The target was a SUF system NifU family Fe-S cluster assembly protein from a Chloroflexota bacterium.

Target sequence: MSTLYTEIIQDAYKHPAHRGELPEHTHAFEDENPLCGDTLRIEVVVEDGAIADARFQGRGCAISQASAELMLDRMIGQSVDEVSVLNREVVLEELGIPSISPARLKCALLSIEVLKRAVIKDF

Starting nanobody, numbered sequentially along the chain: QVQLVESGGGLVQAGGSLRLSCAASESIAGMNLTGWFRQAPGPEREFVATIRGLFGSTYYRNSVKGRFTISRDNAKNTVYLQMNNMKPEDTAVYYCAANVIIDDSLGIFEDYWGQGTQVTVSS

The two are predicted to dock like this:
């Protein structure tokens, strides 16, 4: 793994801008990774088809937490339609890990799996 | 093989502004990531800001959000860091860095670092 990406992941894990609660949220979803027990809850404010704000909470490894931080930072201010195009390639590029074990892949992808359900499964 | 040269460092009073430049010896449009890192005496090197991909998505260390802006000019192969409302704790050697993926399927990539430029913020 790149030293540059290692430092970015550590910063996102240790000093996240988007960790916490969002009491005014319009959308939310929570899930866990059954392989390692990582949990993730994402709360979103959707206004006029766009993500106005988002926060995450949960427990897990640095990969799952950094992935949540980076994906929320990327998506705040964007249309909810842009969430539908997030995929494993985008997540792995943001983390700088182009090749990853299946177990770690599940940790990395938890963020977009939860985010997609949060913004689409309002009901 | 990639050489990165920083410029624009110096002494500034608290609340002031500086703009750092990083000139690359090769096209930055093809680089996976370019960014700025810093090291104060004693502590480990820390992430400051990155600009990534063909579309130039950015990510910032939380403590510099709203004060620092990373940008790039692909035609000039130059990455900039605009630093506003500077604080004494921003005092550090600032390094430009880049990541180039050599072989995506094998996970082979290389990091390149500049020599650094001193930034000092007096109180």
């Amino acid at each position: 793994m790149s030293t540059l990406y290692t430092e970015i992941i550590q910063d996102a894990y240790k000093h996240p801008a988007h960790r916490g609660e969002l009491p005014e949220h319009t959308h939310a979803f929570e899930d866990e990774n059954p392989l390692c027990g990582d949990t993730l809850r994402i709360e979103v404010v959707v206004e006029d088809g766009a993500i106005a704000d988002a926060r995450f909470q949960g427990r897990g490894c640095a990969i799952s937490q950094a992935s949540a931080e980076l994906m929320l930072d990327r998506m705040i201010g964007q249309s909810v339609d842009e969430v539908s195009v997030l995929n494993r390639e985008v997540v792995l590029e943001e983390l700088g890990i182009p090749s990853i074990s299946p177990a770690r892949l599940k940790c990395a992808l938890l963020s977009i799996e939860v985010l997609k359900r949060a913004v689409i499964k309002d009901f | 093989q990639v050489q990165l040269v920083e410029s624009g460092g110096g002494l500034v009073q608290a609340g002031g502004s500086l703009r750092l430049s990083c000139a690359a010896s090769e096209s930055i449009a093809g680089m996976n990531l370019t960014g700025w890192f810093r090291q104060a005496p004693g502590p480990e090197r820390e992430f400051v800001a990155t600009i990534r991909g063909l579309f130039g998505s950015t990510y910032y260390r939380n403590s510099v959000k709203g004060r620092f802006t990373i940008s790039r000019d692909n035609a000039k192969n130059t990455v900039y860091l605009q630093m506003n409302n500077m604080k004494p704790e921003d005092t550090a050697v600032y390094y430009c860095a880049a990541n180039v993926i050599i072989d995506d399927s094998l996970g082979i990539f290389e990091d390149y670092w500049g020599q650094g430029t001193q930034v000092t913020v007096s109180s």

All structures and binding effects described here, however plausible, were computed rather than measured.

## Step 1: Positions 29, 32, 55 and 99

As long as p.Ala29Arg, p.Asn32Arg, p.Phe55Tyr and p.Asn99Gln were included, the binder was predicted to outbind the starting design. In its CDR1 loop, Asn32 had hydrogen-bonded to target Tyr5, whereas Arg32 bonded to the target backbone at Leu92, Gly96 and Ile97. In CDR3, Asn99 had rested against target Tyr5, and Gln99 bonded to the backbone of target Gly96. Binder Leu33 shifted from target Tyr5 to Leu4, while positions 29 and 55 made no lasting contact before or after.

Longer hydrogen-bond donors may have reached the target backbone more easily, but no single substitution could be credited. All four were carried forward in the current lead.

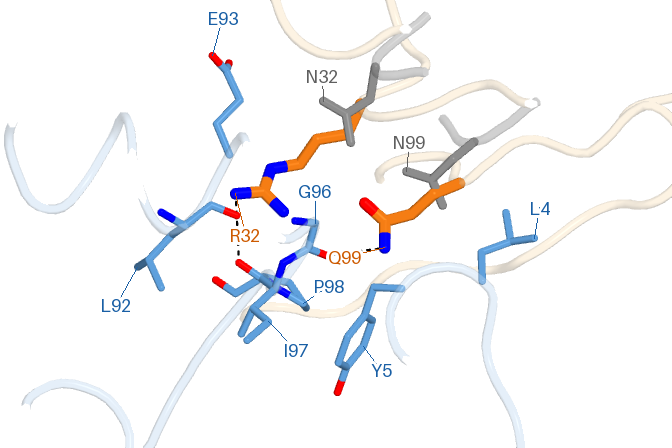
Binder p.Asn32Arg and p.Asn99Gln, with old side chains in gray, new ones in orange, and target residues including Tyr5, Leu92, Gly96 and Ile97 in blue. These views use one predicted model apiece and draw its polar contacts as dashes; the discussion ignores those that don't recur across predictions.

## Step 2: Position 32

With p.Arg32Val in place, the modelled binder fell far short of the current lead. Valine made no stable contact where arginine had bonded to the target backbone, and binder Gln99 lost its bond to target Gly96. A short, nonpolar side chain probably could not span the gap, and Arg32 stayed.

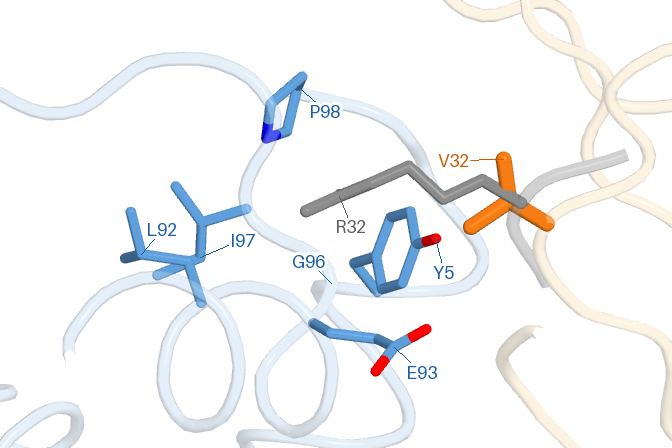
Binder p.Arg32Val beside target Leu92, Gly96 and Ile97.

## Step 3: Position 109

When the binder underwent p.Phe109Asp, its complex with the target was predicted to form more readily. Like phenylalanine, this CDR3 aspartate lay against target Pro98, but it added a backbone-to-backbone hydrogen bond with target Ser2. Binder Arg32 traded its three backbone bonds for packing against target Gly96 and Pro98, and the backbone of binder Leu54 bonded to target Glu93. The smaller residue may have let the loops settle differently. This design became the current lead.

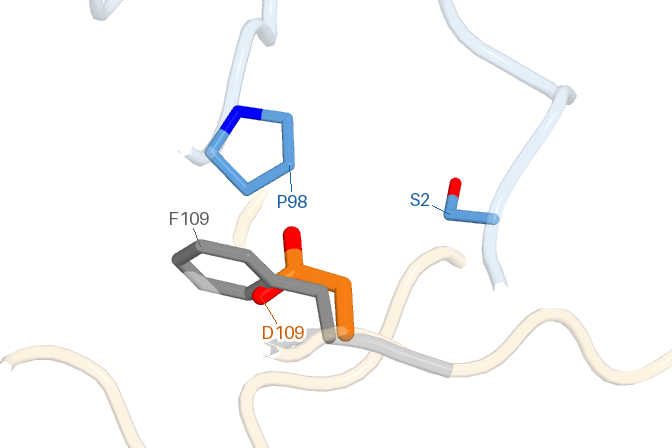
Binder p.Phe109Asp with target Ser2 and Pro98.

## Step 4: Position 109

As long as it carried p.Asp109Asn, the binder was expected to underperform the current lead by a wide margin. Asparagine still touched target Pro98 but lost the backbone bond to Ser2, and binder Gln99 lost contacts with target Ser2 and Tyr5. Because the two side chains are nearly the same shape, the negative charge probably mattered. Asp109 was retained.

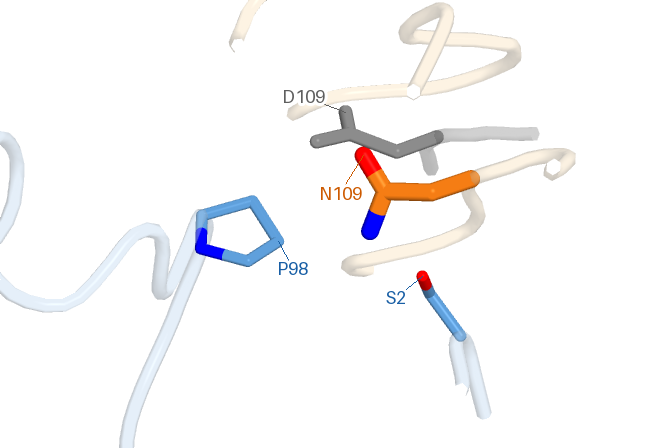
Binder p.Asp109Asn near target Ser2 and Pro98.

## Step 5: Position 57

With p.Ser57Ala in place, predicted binding was far weaker than for the current lead. Ser57, in CDR2, had hydrogen-bonded to target Glu94. The variant could not be placed reliably on the target, so its contacts were unknown, but alanine lacks the hydroxyl that probably made serine a good partner for the carboxylate. Serine stayed.

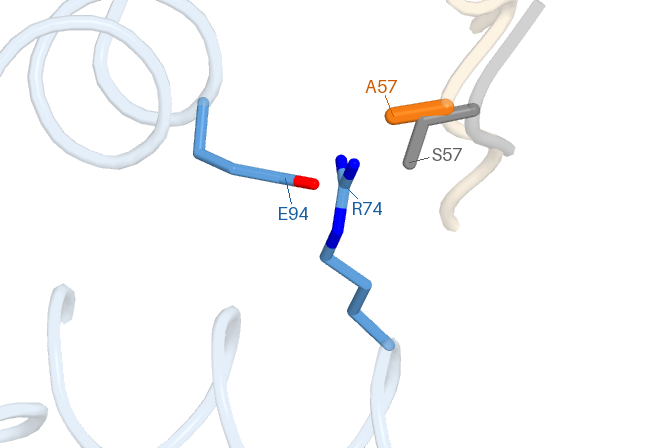
Binder p.Ser57Ala with target Arg74 and Glu94.

## Step 6: Position 109

After p.Asp109Glu, the complex was predicted to form far less readily than with the current lead. Glutamate touched target Ser2 and bonded to its backbone, but the backbone-to-backbone bond and the contact with target Pro98 disappeared. Binder Arg32 came away from target Gly96, and binder Gln99 lost its bonds to target Tyr5 and Gly96. Charge alone seemed insufficient, perhaps because the extra methylene displaced the loop. Asp109 remained.

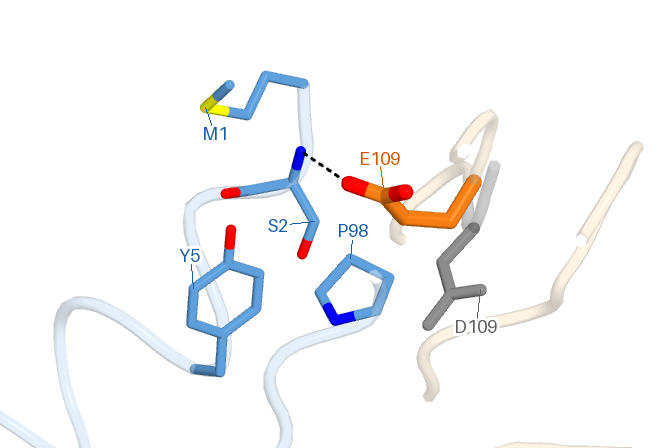
Binder p.Asp109Glu among target Met1, Ser2, Tyr5 and Pro98.

## Step 7: Position 33

As long as p.Leu33Gly was included, the binder was predicted to trail far behind the current lead. This CDR1 leucine had nestled against target Leu4 and Ile8, whereas glycine held no persistent contact. Binder Trp113 also lost target Leu4, and binder Gln99 its bond to target Tyr5. Removing the side chain probably left a hole in a hydrophobic cluster, and leucine was kept.

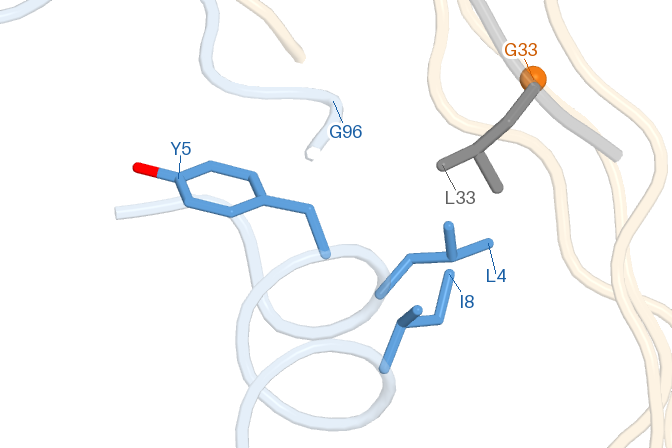
Binder p.Leu33Gly beside target Leu4, Tyr5 and Ile8.

## Step 8: Position 111

With p.Asp111Leu in place, the binder appeared far weaker than the current lead in the predictions. Asp111, in CDR3, had hydrogen-bonded to target Ser2 and to the backbone of Thr3 and Leu4. A carboxylate suits the exposed amide groups at the start of a helix, which leucine cannot satisfy. That loss was the likely cause, although the variant gave no trustworthy complex to inspect. Aspartate stayed.

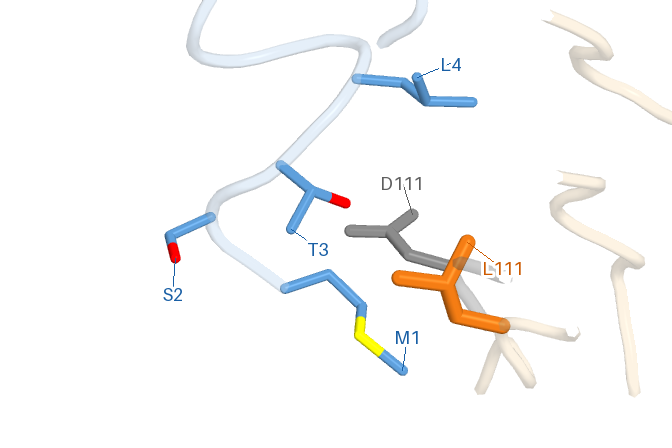
Binder p.Asp111Leu with target Ser2, Thr3 and Leu4.

## Step 9: Positions 32, 53, 98 and 107

When the binder underwent p.Arg32Asn, p.Gly53Tyr, p.Ala98Trp and p.Gly107Glu, the complex was expected to form much less readily. Arg32 had lain against target Gly96 and Pro98, but Asn32 only grazed Glu93 and Gly96. The other three positions had marginal contact before and after. Binder Arg52 and Tyr55 gained contacts with target Glu93, while binder Gln99 lost bonds to target Ser2 and Tyr5. The individual effects could not be separated, and the current lead stood.

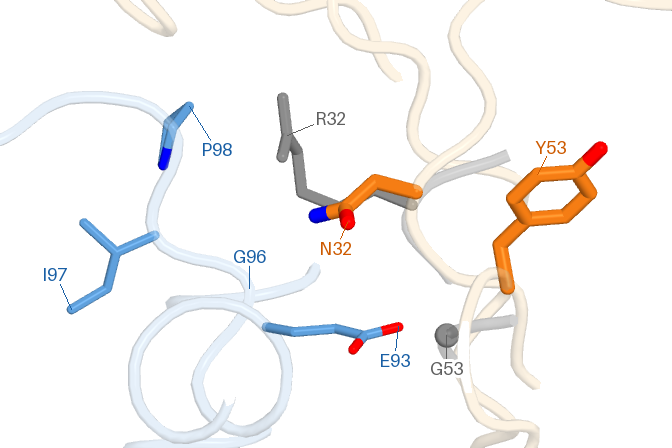
Binder p.Arg32Asn and p.Gly53Tyr near target Glu93, Gly96 and Pro98.

## Step 10: Position 59

As long as it bore p.Tyr59Phe, the binder was predicted to bind far more weakly than the current lead. Tyr59, in CDR2, had sat against target Ala12, Glu69, Leu70 and Asp73 and hydrogen-bonded to Glu69. No dependable arrangement emerged for the variant. Since phenylalanine keeps the ring, the missing hydroxyl was the likely explanation. Tyrosine was retained.

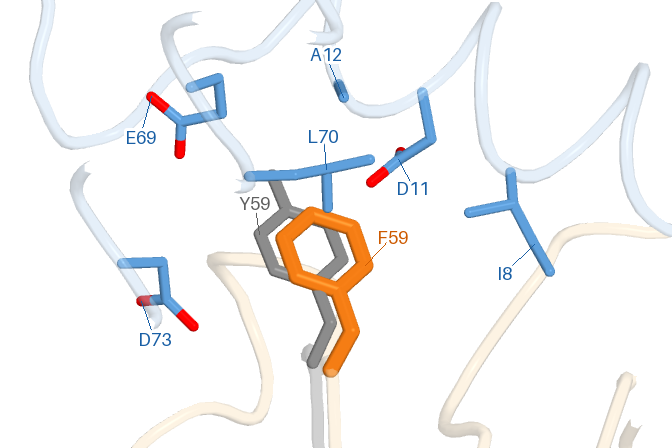
Binder p.Tyr59Phe among target Ala12, Glu69, Leu70 and Asp73.

## Step 11: Positions 32, 57, 97 and 111

With p.Arg32Leu, p.Ser57Val, p.Ala97Gly and p.Asp111Ile in place, computed binding dropped far below that of the current lead. The original residues had engaged, respectively, target Gly96 and Pro98, Glu94, Leu4, and Ser2 through Leu4. The variant's placement was uncertain. Replacing three polar side chains with hydrocarbon plausibly contributed, but no one substitution could be blamed, and none was kept.

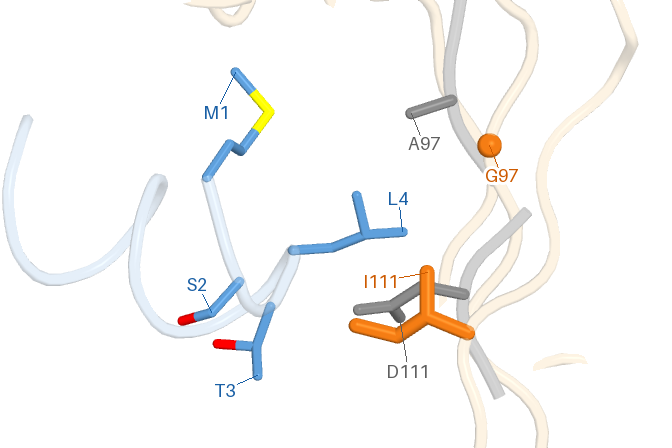
Binder p.Asp111Ile and p.Ala97Gly beside target Ser2, Thr3 and Leu4.

## Step 12: Position 31

Once the binder underwent p.Met31Phe, its complex was predicted to form more readily. Neither methionine nor phenylalanine at this CDR1 position touched the target consistently, so the contacts did not explain the gain. The variant became the current lead.

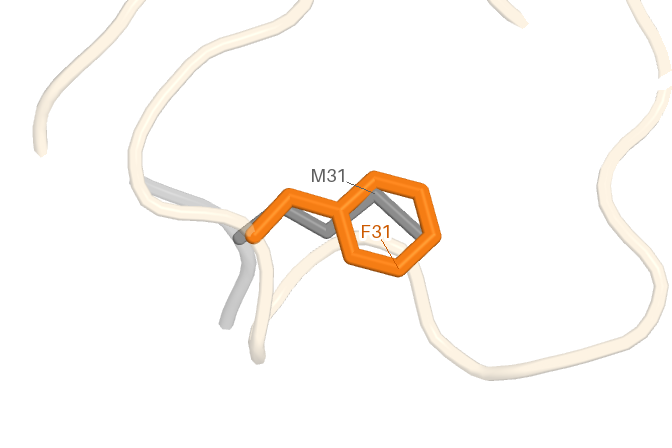
Binder p.Met31Phe, with no target residue near enough to be drawn.

## Step 13: Position 33

As long as p.Leu33Ala was present, the binder was expected to underperform the current lead. Leucine had by now been touching target Leu4, Tyr5 and Ile8, and alanine held none of them. Binder Gln99 also lost bonds to target Ser2 and Tyr5. A methyl group seemed too small for the space, and leucine stayed.

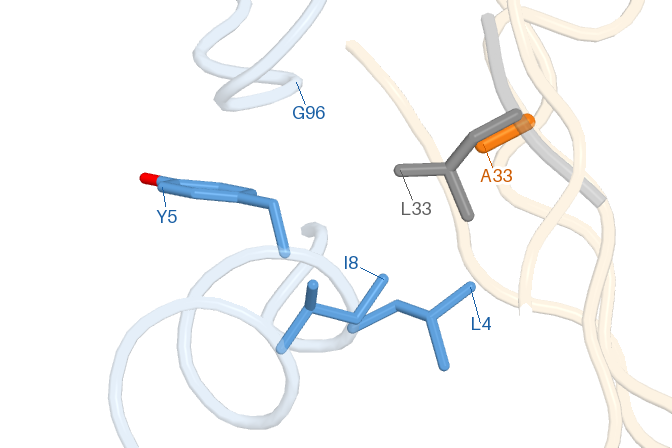
Binder p.Leu33Ala with target Leu4, Tyr5 and Ile8.

## Step 14: Position 33

With p.Leu33Met in place, the modelled binder roughly matched the current lead. Methionine preserved the contacts with target Tyr5 and Ile8, though not Leu4. A flexible hydrophobic chain of similar volume apparently served about as well, but the current lead kept leucine.

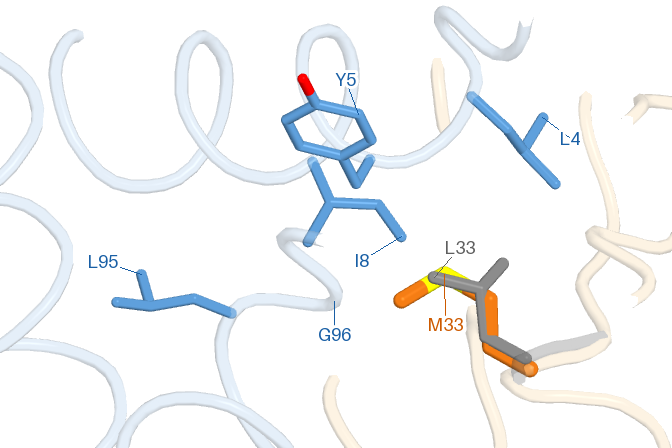
Binder p.Leu33Met near target Leu4, Tyr5 and Ile8.

## Step 15: Positions 32, 54, 109 and 111

After p.Arg32Gln, p.Leu54Phe, p.Asp109Arg and p.Asp111Phe, the complex was predicted to form far less readily. Binder Arg32 and Asp109 had both met target Pro98, binder Leu54 had brushed target Glu93, and binder Asp111 had held the target's N-terminal segment. The new contacts could not be assigned with confidence. Losing both aspartates was a plausible cause, given the single substitutions, but was not isolated. The current lead was unchanged.

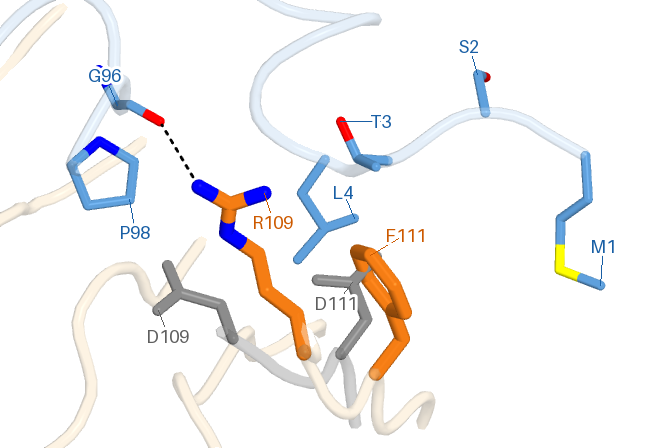
Binder p.Asp111Phe and p.Asp109Arg with target Ser2, Thr3, Leu4 and Pro98.

## Step 16: Position 33

As long as p.Leu33Phe was included, the binder was predicted to underperform the current lead. The ring kept target Tyr5 and Ile8, lost Leu4, and reached Leu95 and Gly96. Wider contact did not mean a better fit, perhaps because the rigid ring was too bulky. Leucine remained.

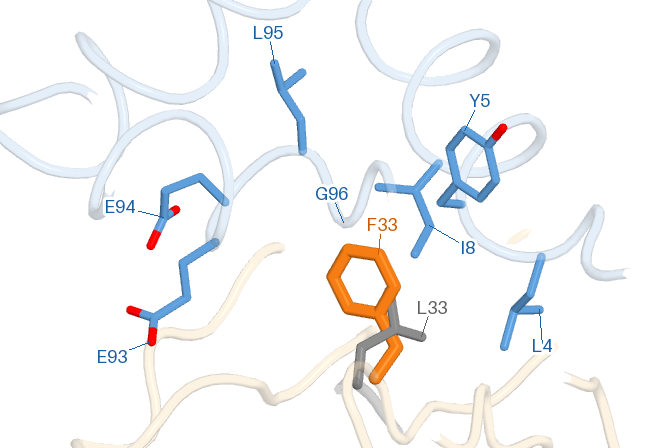
Binder p.Leu33Phe among target Leu4, Tyr5, Ile8, Leu95 and Gly96.

## The resulting design

The best design combined p.Ala29Arg, p.Met31Phe, p.Asn32Arg, p.Phe55Tyr, p.Asn99Gln and p.Phe109Asp. It was predicted to bind far better than the starting nanobody, with a confidently modelled interface.

Final sequence: QVQLVESGGGLVQAGGSLRLSCAASESIRGFRLTGWFRQAPGPEREFVATIRGLYGSTYYRNSVKGRFTISRDNAKNTVYLQMNNMKPEDTAVYYCAAQVIIDDSLGIDEDYWGQGTQVTVSS

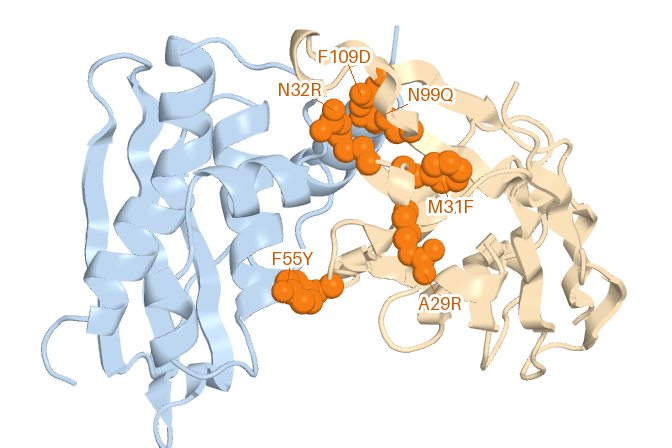
The whole final complex, with the target in pale blue, the binder in pale orange and the substituted side chains as orange spheres.

## What the predictions favored

The predictions favored hydrophobic cover for target Leu4, Tyr5 and Ile8, supplied by binder Leu33 with Phe37, Phe47, Thr50, Ala97 and Trp113. Position 33 did best with a medium-sized chain, leucine or methionine.

Around this patch, they favored specific polar partners: binder Asp111 at the start of the target's first helix, and the hydroxyls of binder Ser57 and Tyr59 for target Glu94 and Glu69. Near target Gly96 and Pro98, they preferred a long arginine at binder position 32 and a short, charged aspartate at 109. Binder Gln99 linked that loop to the target's N-terminal segment, and its contacts eroded in many poorer variants. Binder Arg45, Arg52, Arg61 and Lys65 formed modelled salt bridges with target Glu7, Glu94, Asp11 and Asp73, respectively, although no substitution tested them.

The predictions argued against tiny or bulky side chains at binder position 33, removing the hydroxyl at 57 or 59, hydrophobic replacements at 32 or 111, and even conservative changes to Asp109.